Mutating a helical minibinder against a DUF1540 protein

The starting design is an 81-residue minibinder that rests its third and fourth helices against a mostly loop-built surface of a DUF1540 domain-containing protein from Bacillota. All structures and binding effects here are computed rather than measured, and may be mistaken.

Target sequence: MRNRLECSVTACRHNDHNLCDLPGIKVEGPGARESRQTCCESFEPRNGGENSLCSSCGCASAETAIDCKAKNCTYNNDCRCEAECVCVGCSCSDVAGKSGTECCTFRQR

Starting design: PSEEEVVRRVENLSPEEAVETLYRMYLERLLKSEEERELAKRYYLSAFRVYLESTGDRREALRKIIRSMLRYARYVRRRNQ

Backbone model:
């Protein structure tokens, strides 16, 4: 089952006006106990872009497959996310790599 | 073909037919697994509906889908290296 993905990480080259261009993404964080210990593994920095920051509000969403290694998340079922709506955002103000992203929907079991 | 020629070819098709046509033009030969193909087609149909709603302009929404598929094609080629 595919999820509605909202992504506000405008520093990512796959972000097109707050819509992720990837049909599927991977979320990391096998030992995560909170959102900031997760990240979007599919993140790639935007070349020469003016969007090194994260948008405060992303409302666009598409049906995106989410493979997730955060086994401690209540929505994780055999490495597939079962949440209807998933939000990926910035964990820091200067996003240079995937470690500056996080799954905001994460909820510990 | 140019972006505008492709838009003209698909602009009068249903959303599903338009997405399928564009998928075959840009992605079919690059995606090897049936799961990846199905995920991509479902993704682009949902994304097209998002672009239709946000732009209110079918032709502009089609341009956005074409550009998105081309970006993904480049991503897939890099991933396969």
């Amino acid at each position: 089952m595919r999820n509605r993905l909202e992504c506000s990480v405008t520093a990512c080259r796959h972000n097109d006006h707050n819509l992720c261009d990837l049909p599927g993404i991977k979320v990391e964080g096998p030992g995560a106990r909170e959102s900031r210990q997760t990240c979007c593994e599919s993140f790639e920095p935007r070349n020469g872009g003016e969007n090194s920051l994260c948008s405060s509000c992303g409302c666009a969403s598409a049906e995106t497959a989410i493979d997730c290694k955060a086994k401690n998340c209540t929505y994780n079922n055999d490495c597939r996310c079962e949440a209807e709506c998933v939000c990926v955002g910035c964990s820091c103000s200067d996003v240079a790599g995937k470690s500056g992203t996080e799954c905001c929907t994460f909820r510990q079991r | 073909p140019s972006e505008e020629e492709v838009v003209r070819r698909v602009e009068n098709l249903s959303p599903e037919e338009a997405v399928e046509t564009l998928y075959r033009m840009y992605l079919e030969r690059l995606l090897k697994s049936e799961e990846e193909r199905e995920l991509a087609k479902r993704y682009y149909l949902s994304a097209f509906r998002v672009y239709l709603e946000s732009t209110g302009d079918r032709r502009e929404a089609l341009r956005k889908i074409i550009r998105s598929m081309l970006r993904y094609a480049r991503y897939v080629r890099r991933r396969n290296q």

On helix 3, binder Y43 lies against target D21, L22, P23 and A62 and hydrogen-bonds to the backbone of C20. On helix 4, binder Y72 covers target L22 and P23, while binder Y75 meets target H14 and L22. Salt bridges join binder E35 to target R80, binder R71 to target D16 and D21, and binder R78 to target E44. Each step mutates the parent sequence, the best design so far, and is compared with it.

Problem 1. What does S54->Q, on helix 3, do?

Solution. Computed binding goes up. Serine has no lasting target contact, whereas the longer glutamine just reaches target A60, though so faint a touch hardly explains the gain. Q54 enters the parent sequence.

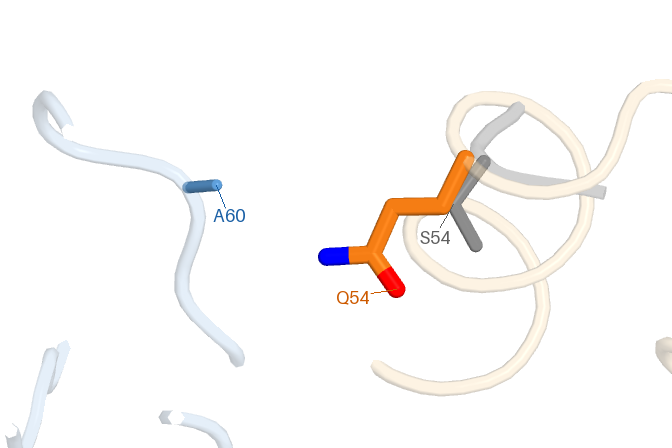
S54->Q beside target A60, with the old side chain gray, the new one orange and the target blue. Throughout, dashed lines are the polar contacts of just the one model drawn; only those that persist from model to model count as bonds in the text.

Problem 2. How does V50->A, on helix 3, fare?

Solution. The modelled interaction gets weaker. Valine rests against target L19, while alanine only grazes L19 and S61. Lost hydrophobic contact may contribute, despite a new salt bridge from binder K64 to target D16. The mutation is dropped.

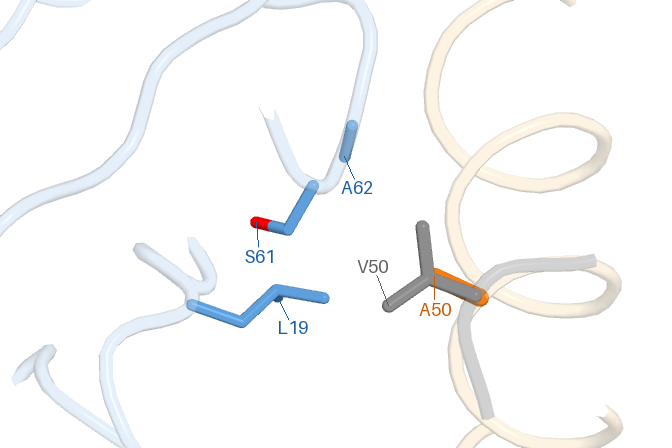
V50->A near target L19, S61 and A62.

Problem 3. What follows from E3->V, on helix 1?

Solution. The prediction is about level. Neither side chain keeps contact with the target, which probably makes the lost charge unimportant. The parent sequence stays.

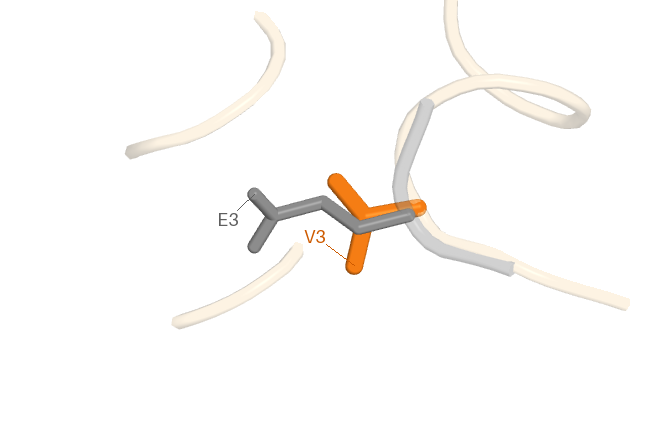
E3->V, with no target residue near enough to draw.

Problem 4. What happens with Y43->K on helix 3 and R71->E on helix 4?

Solution. Computed binding drops sharply, and the variant cannot be placed reliably. It gives up the ring lying on target L22 and P23, and puts a negative charge where arginine paired with target D21. Either could be costly, and neither is kept.

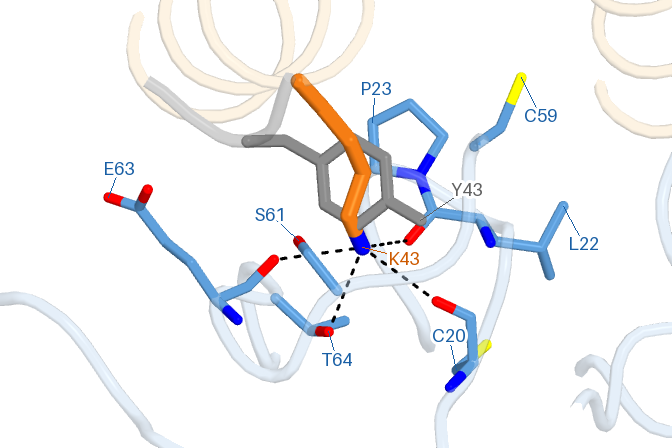
Y43->K among target C20, L22, P23, S61 and E63.

Problem 5. How do V50->N on helix 3 and Y72->F on helix 4 fare together?

Solution. They come out ahead in the prediction, and both are kept. Binder N50 leaves target L19 and brushes S61, so packing on L19 appears dispensable. Binder F72 still covers target L22 and P23 without the hydroxyl. The binder also shifts: its Y43 trades target A62 for S61 and E63, bonding to the S61 backbone, while its S46 loses target A62 and a backbone bond to E63. Neither mutation can be credited alone.

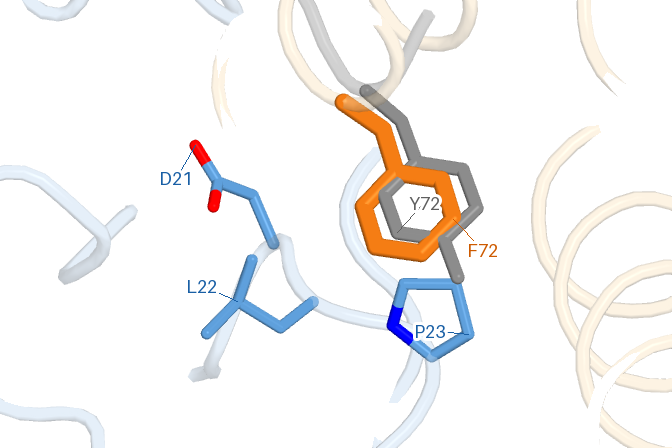
Y72->F beside target D21, L22 and P23.

Problem 6. What do K64->R and F72->Y, both on helix 4, do?

Solution. The modelled interaction gets stronger. Lysine lay against target C57 and C59; arginine keeps both, adds G58 and hydrogen-bonds to its backbone. Binder Y43 and A47 gain target A60, and binder I65 gains target C59. The restored tyrosine has the same partners as phenylalanine, so arginine, whose guanidinium group suits exposed loop carbonyls, is the likelier cause, though it is not tested alone. Both join the parent sequence.

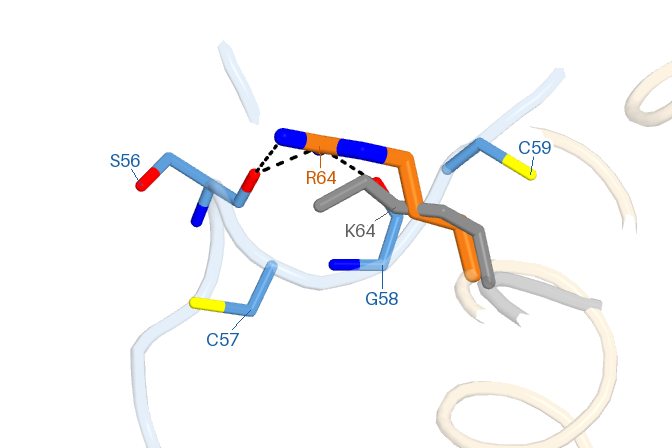
K64->R alongside target S56, C57, G58 and C59.

Problem 7. What comes of R64->F with R78->K, both on helix 4?

Solution. The pair falls far behind in the prediction and is discarded, with no dependable docked structure. A phenylalanine side chain cannot supply arginine's hydrogen bond to target G58, and lysine, though still positive, may reach target E44 less well. Their shares of the loss are unknown.

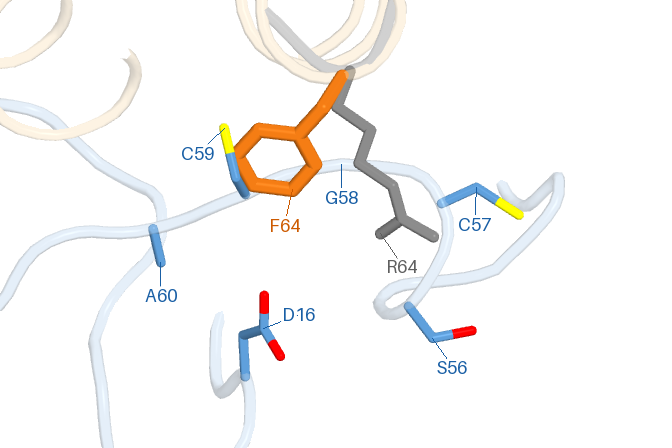
R64->F overlaid on the earlier pose, near target C57, G58 and C59.

Problem 8. How do Y43->N and Y44->V, neighbours on helix 3, fare?

Solution. Computed binding goes down steeply, leaving the binder's placement uncertain. In the parent sequence both rings touch target P23, and binder Y43 bonds to the backbones of target C20 and S61. Two much smaller side chains probably leave this space underfilled. Both tyrosines stay.

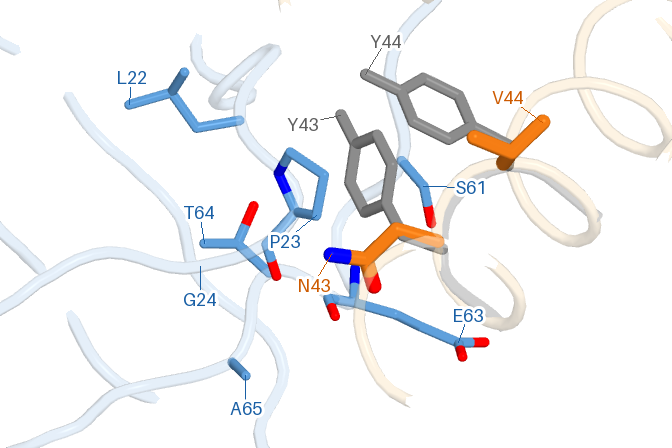
Y43->N and Y44->V overlaid on the earlier pose, near target L22, P23, S61 and E63.

Problem 9. What does Y43->H do by itself?

Solution. The modelled interaction gets much weaker. Histidine retains target P23, A60 and S61 and bonds to the backbones of S61 and E63. However, it loses the bond to target C20 and the packing against D21, L22, E63 and T64, while binder S46 loses its bond to target E63. The smaller ring seems unable to span both target loops as tyrosine does. Y43 is retained.

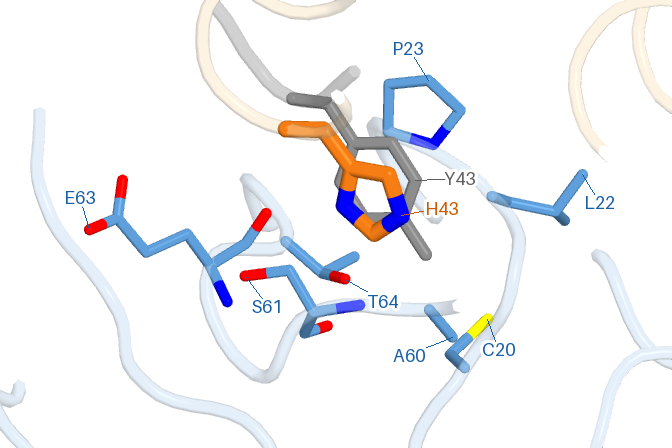
Y43->H among target C20, L22, P23, A60, S61 and E63.

Problem 10. What happens with L39->H and A47->Y, both on helix 3?

Solution. Predicted binding falls a long way. Histidine touches target A65 just as leucine did. Alanine sat against target C59 and A60, whereas the new tyrosine touches C59 and bonds to the G58 backbone. Meanwhile binder Y43 loses target A60, binder S46 its bond to target S61, and binder R64 its packing against target G58. The bulky ring may displace its neighbours, although its effect is not isolated. Neither mutation is kept.

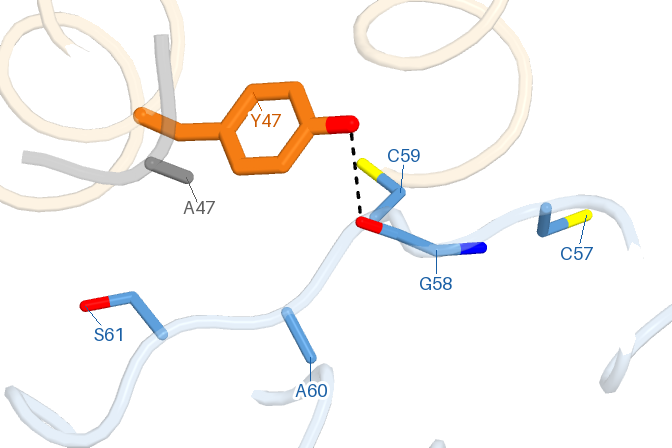
A47->Y beside target G58, C59 and A60.

Problem 11. Where do Y43->S and Y51->V, on helix 3, leave the design?

Solution. It lands far behind in the prediction, without a trustworthy pose. Serine is probably too short to link target C20 and S61, and valine may not reach target C59 as binder Y51 did. The parent sequence is unchanged.

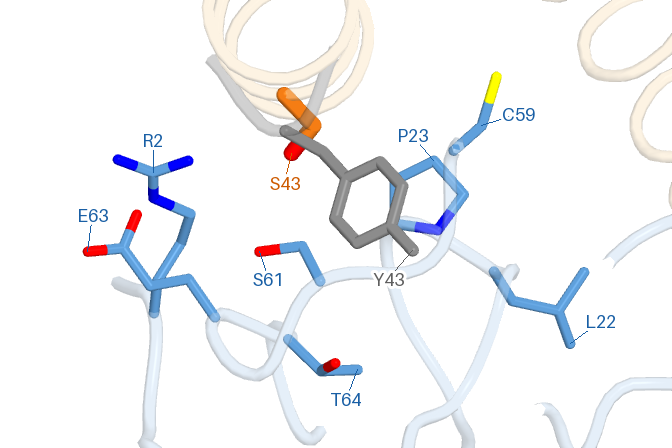
Y43->S near target L22, P23, C59, S61 and E63.

Problem 12. What do N50->Q on helix 3 and Y72->G on helix 4 do?

Solution. Computed binding goes down heavily, and no reliable complex emerges. Asparagine only skimmed target S61, while tyrosine covered target L22 and P23. Glycine removes that cover and tends to loosen helices, making it the likelier, though unproven, cause. Both are set aside.

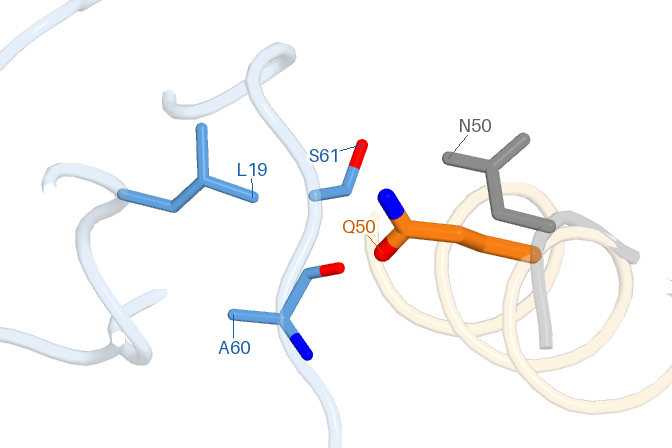
N50->Q overlaid on the earlier pose, near target L19, A60 and S61.

Problem 13. How do Y43->R on helix 3 and S68->M on helix 4 fare?

Solution. The modelled interaction weakens greatly. Arginine bonds to target T64 and the backbones of C20, L22, C59, S61 and E63, but packs against only P23 and S61. Methionine exchanges serine's backbone bond to target C59 for packing against C57 and C59. The binder shifts, gaining contacts through its E35, E36 and L39 but losing hydrogen bonds from its S46 and packing from its A47. The new bonds apparently cannot replace the original fit, and the pair is dropped.

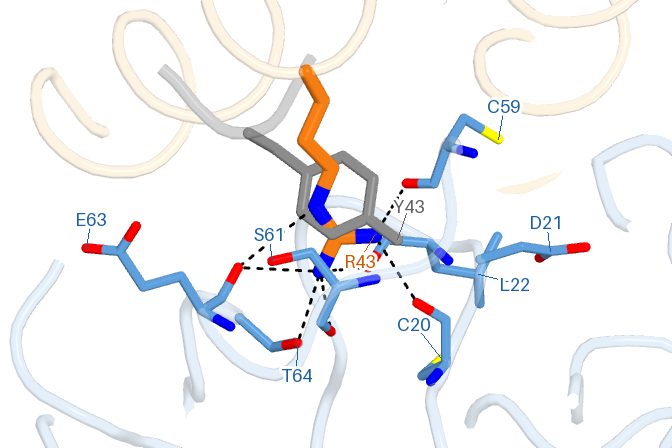
Y43->R among target C20, L22, C59, S61, E63 and T64.

Problem 14. What follows from Y44->H on helix 3 with R74->Y on helix 4?

Solution. Computed binding hardly moves. Histidine only grazes target P23, where tyrosine rested against it, and binder position 74 has no stable contact either way. Both sites appear peripheral, and the parent sequence stands.

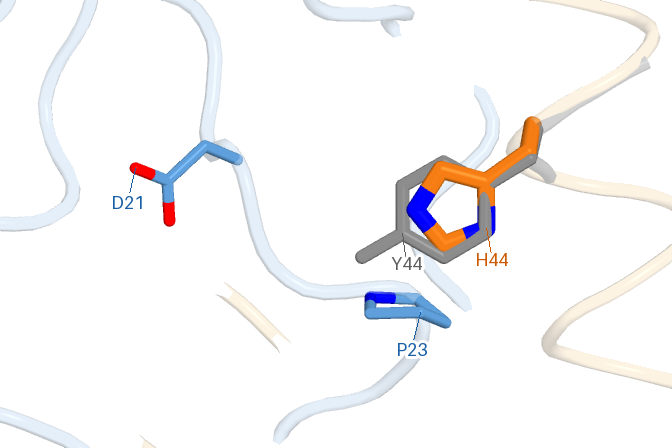
Y44->H near target D21 and P23.

Problem 15. What does S46->Y, on helix 3, do?

Solution. It comes out far behind in the prediction. Serine hydrogen-bonds to target S61 and E63, whereas tyrosine merely lies against E63. Binder Y51 gains target G58, but binder Y43 and A47 lose target A60, and binder R64 loses its bond to target G58. A small polar side chain evidently lets this loop sit close, so S46 stays.

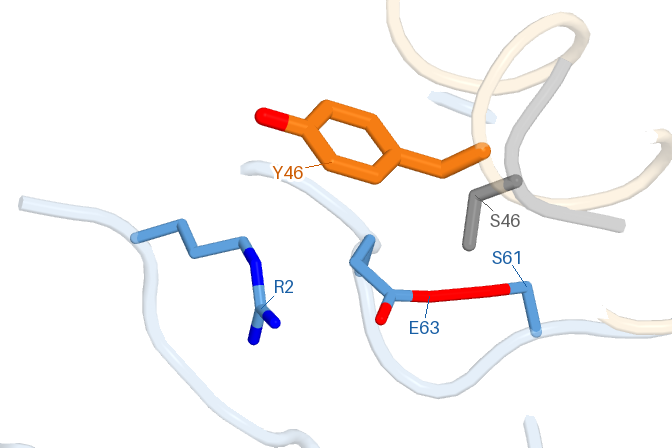
S46->Y beside target R2, S61 and E63.

Problem 16. What happens with L39->K on helix 3 and I65->A on helix 4?

Solution. The modelled interaction is about as strong as before. Lysine preserves leucine's contact with target A65 and adds a salt bridge to target D67, which also comes near the like-charged binder E35. The new alanine scarcely reaches target C59, where isoleucine packed. These effects may cancel or may each be small. Neither mutation is carried forward.

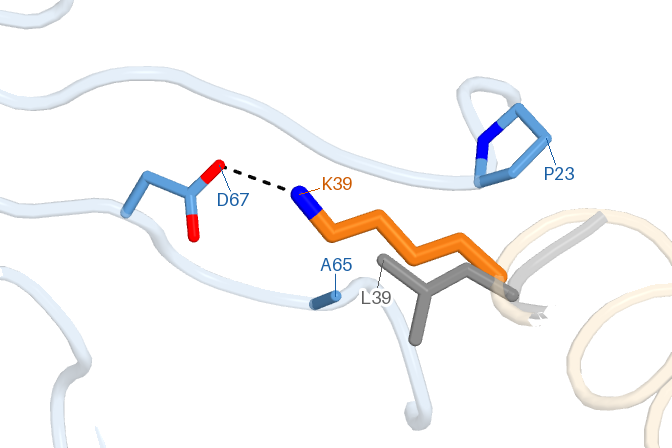
L39->K near target P23, A65 and D67.

Problem 17. How do R42->E on helix 3 and Y75->R on helix 4 fare?

Solution. Computed binding plunges, and the pose is unresolved. Binder R42 touched the like-charged target R2, so glutamate might seem helpful. But the other mutation removes a ring lying on target H14, L22 and E44, which could outweigh any benefit. The effects cannot be separated, and both mutations are dropped.

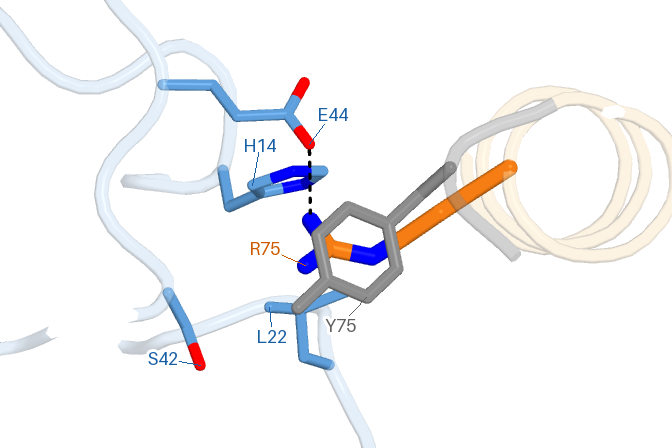
Y75->R near target H14, L22, S42 and E44.

Problem 18. What comes of Y43->W on helix 3 with R71->H on helix 4?

Solution. The variant trails far behind in the prediction and has no convincing placement. Tryptophan may be too broad for tyrosine's slot between the target loops, while the shorter, mostly neutral histidine is unlikely to preserve the salt bridge to target D21. Neither is adopted.

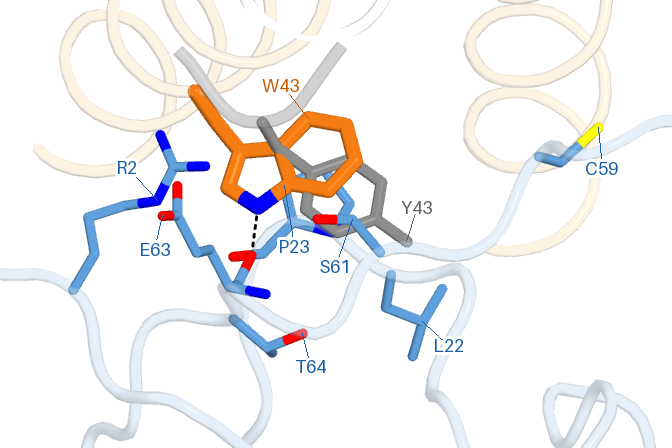
Y43->W among target L22, P23, S61, E63 and T64.

Problem 19. What do Y72->V and R78->M, both on helix 4, do?

Solution. The modelled interaction gets far weaker, with no reliable structure to inspect. Valine offers target L22 and P23 less surface than a ring. Methionine removes a like charge near target R13, but also the salt bridge to target E44. Either mutation may be responsible, and the parent sequence stays.

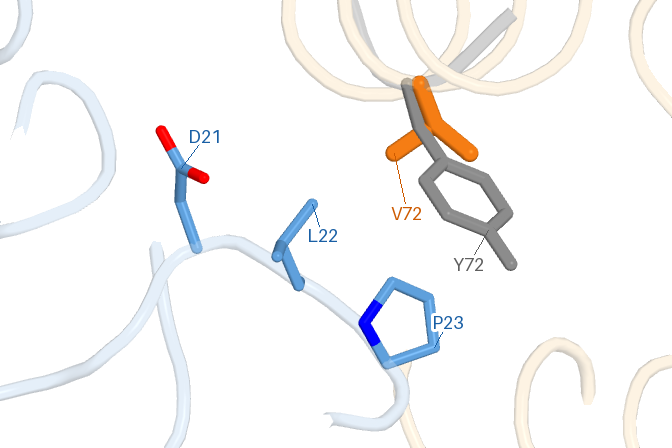
Y72->V overlaid on the earlier pose, near target D21, L22 and P23.

The best design in the series comes from step 6. It differs from the start by V50->N, S54->Q and K64->R, and has far stronger predicted binding and a confidently modelled interface.

Final design: PSEEEVVRRVENLSPEEAVETLYRMYLERLLKSEEERELAKRYYLSAFRNYLEQTGDRREALRRIIRSMLRYARYVRRRNQ

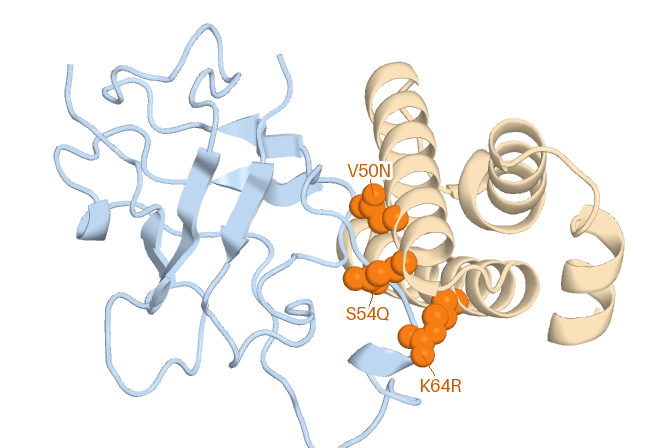
The final complex, with the target pale blue, the binder pale orange and side chains that differ from the start as orange spheres.

The predictions favor a binder that holds two target stretches together, C20 to P23 and C57 to T64. Tyrosine at binder position 43 links them, and every variant replacing it fares far worse, though only histidine is tested alone. Rings at binder 72 and 75 cover the patch around target L22, with tyrosine or phenylalanine accepted at 72. Along the other stretch, the favored binder offers hydrogen bonds from S46, R64, R67 and S68, with a small A47 and with Y51 against target C59. Its E35, R71 and R78 pair with target R80, D21 and E44. Binder N50 and Q54 belong to the favored sequence, although their contacts explain little.

The predictions argue against bulk at binder 46 and alanine at 50. On the less direct evidence of paired mutations, they also disfavor bulk at binder 47, losing the rings at 72 or 75, and replacing the arginines at 64, 71 or 78. Binder positions 3, 39, 44, 65 and 74 appear to leave some room for change.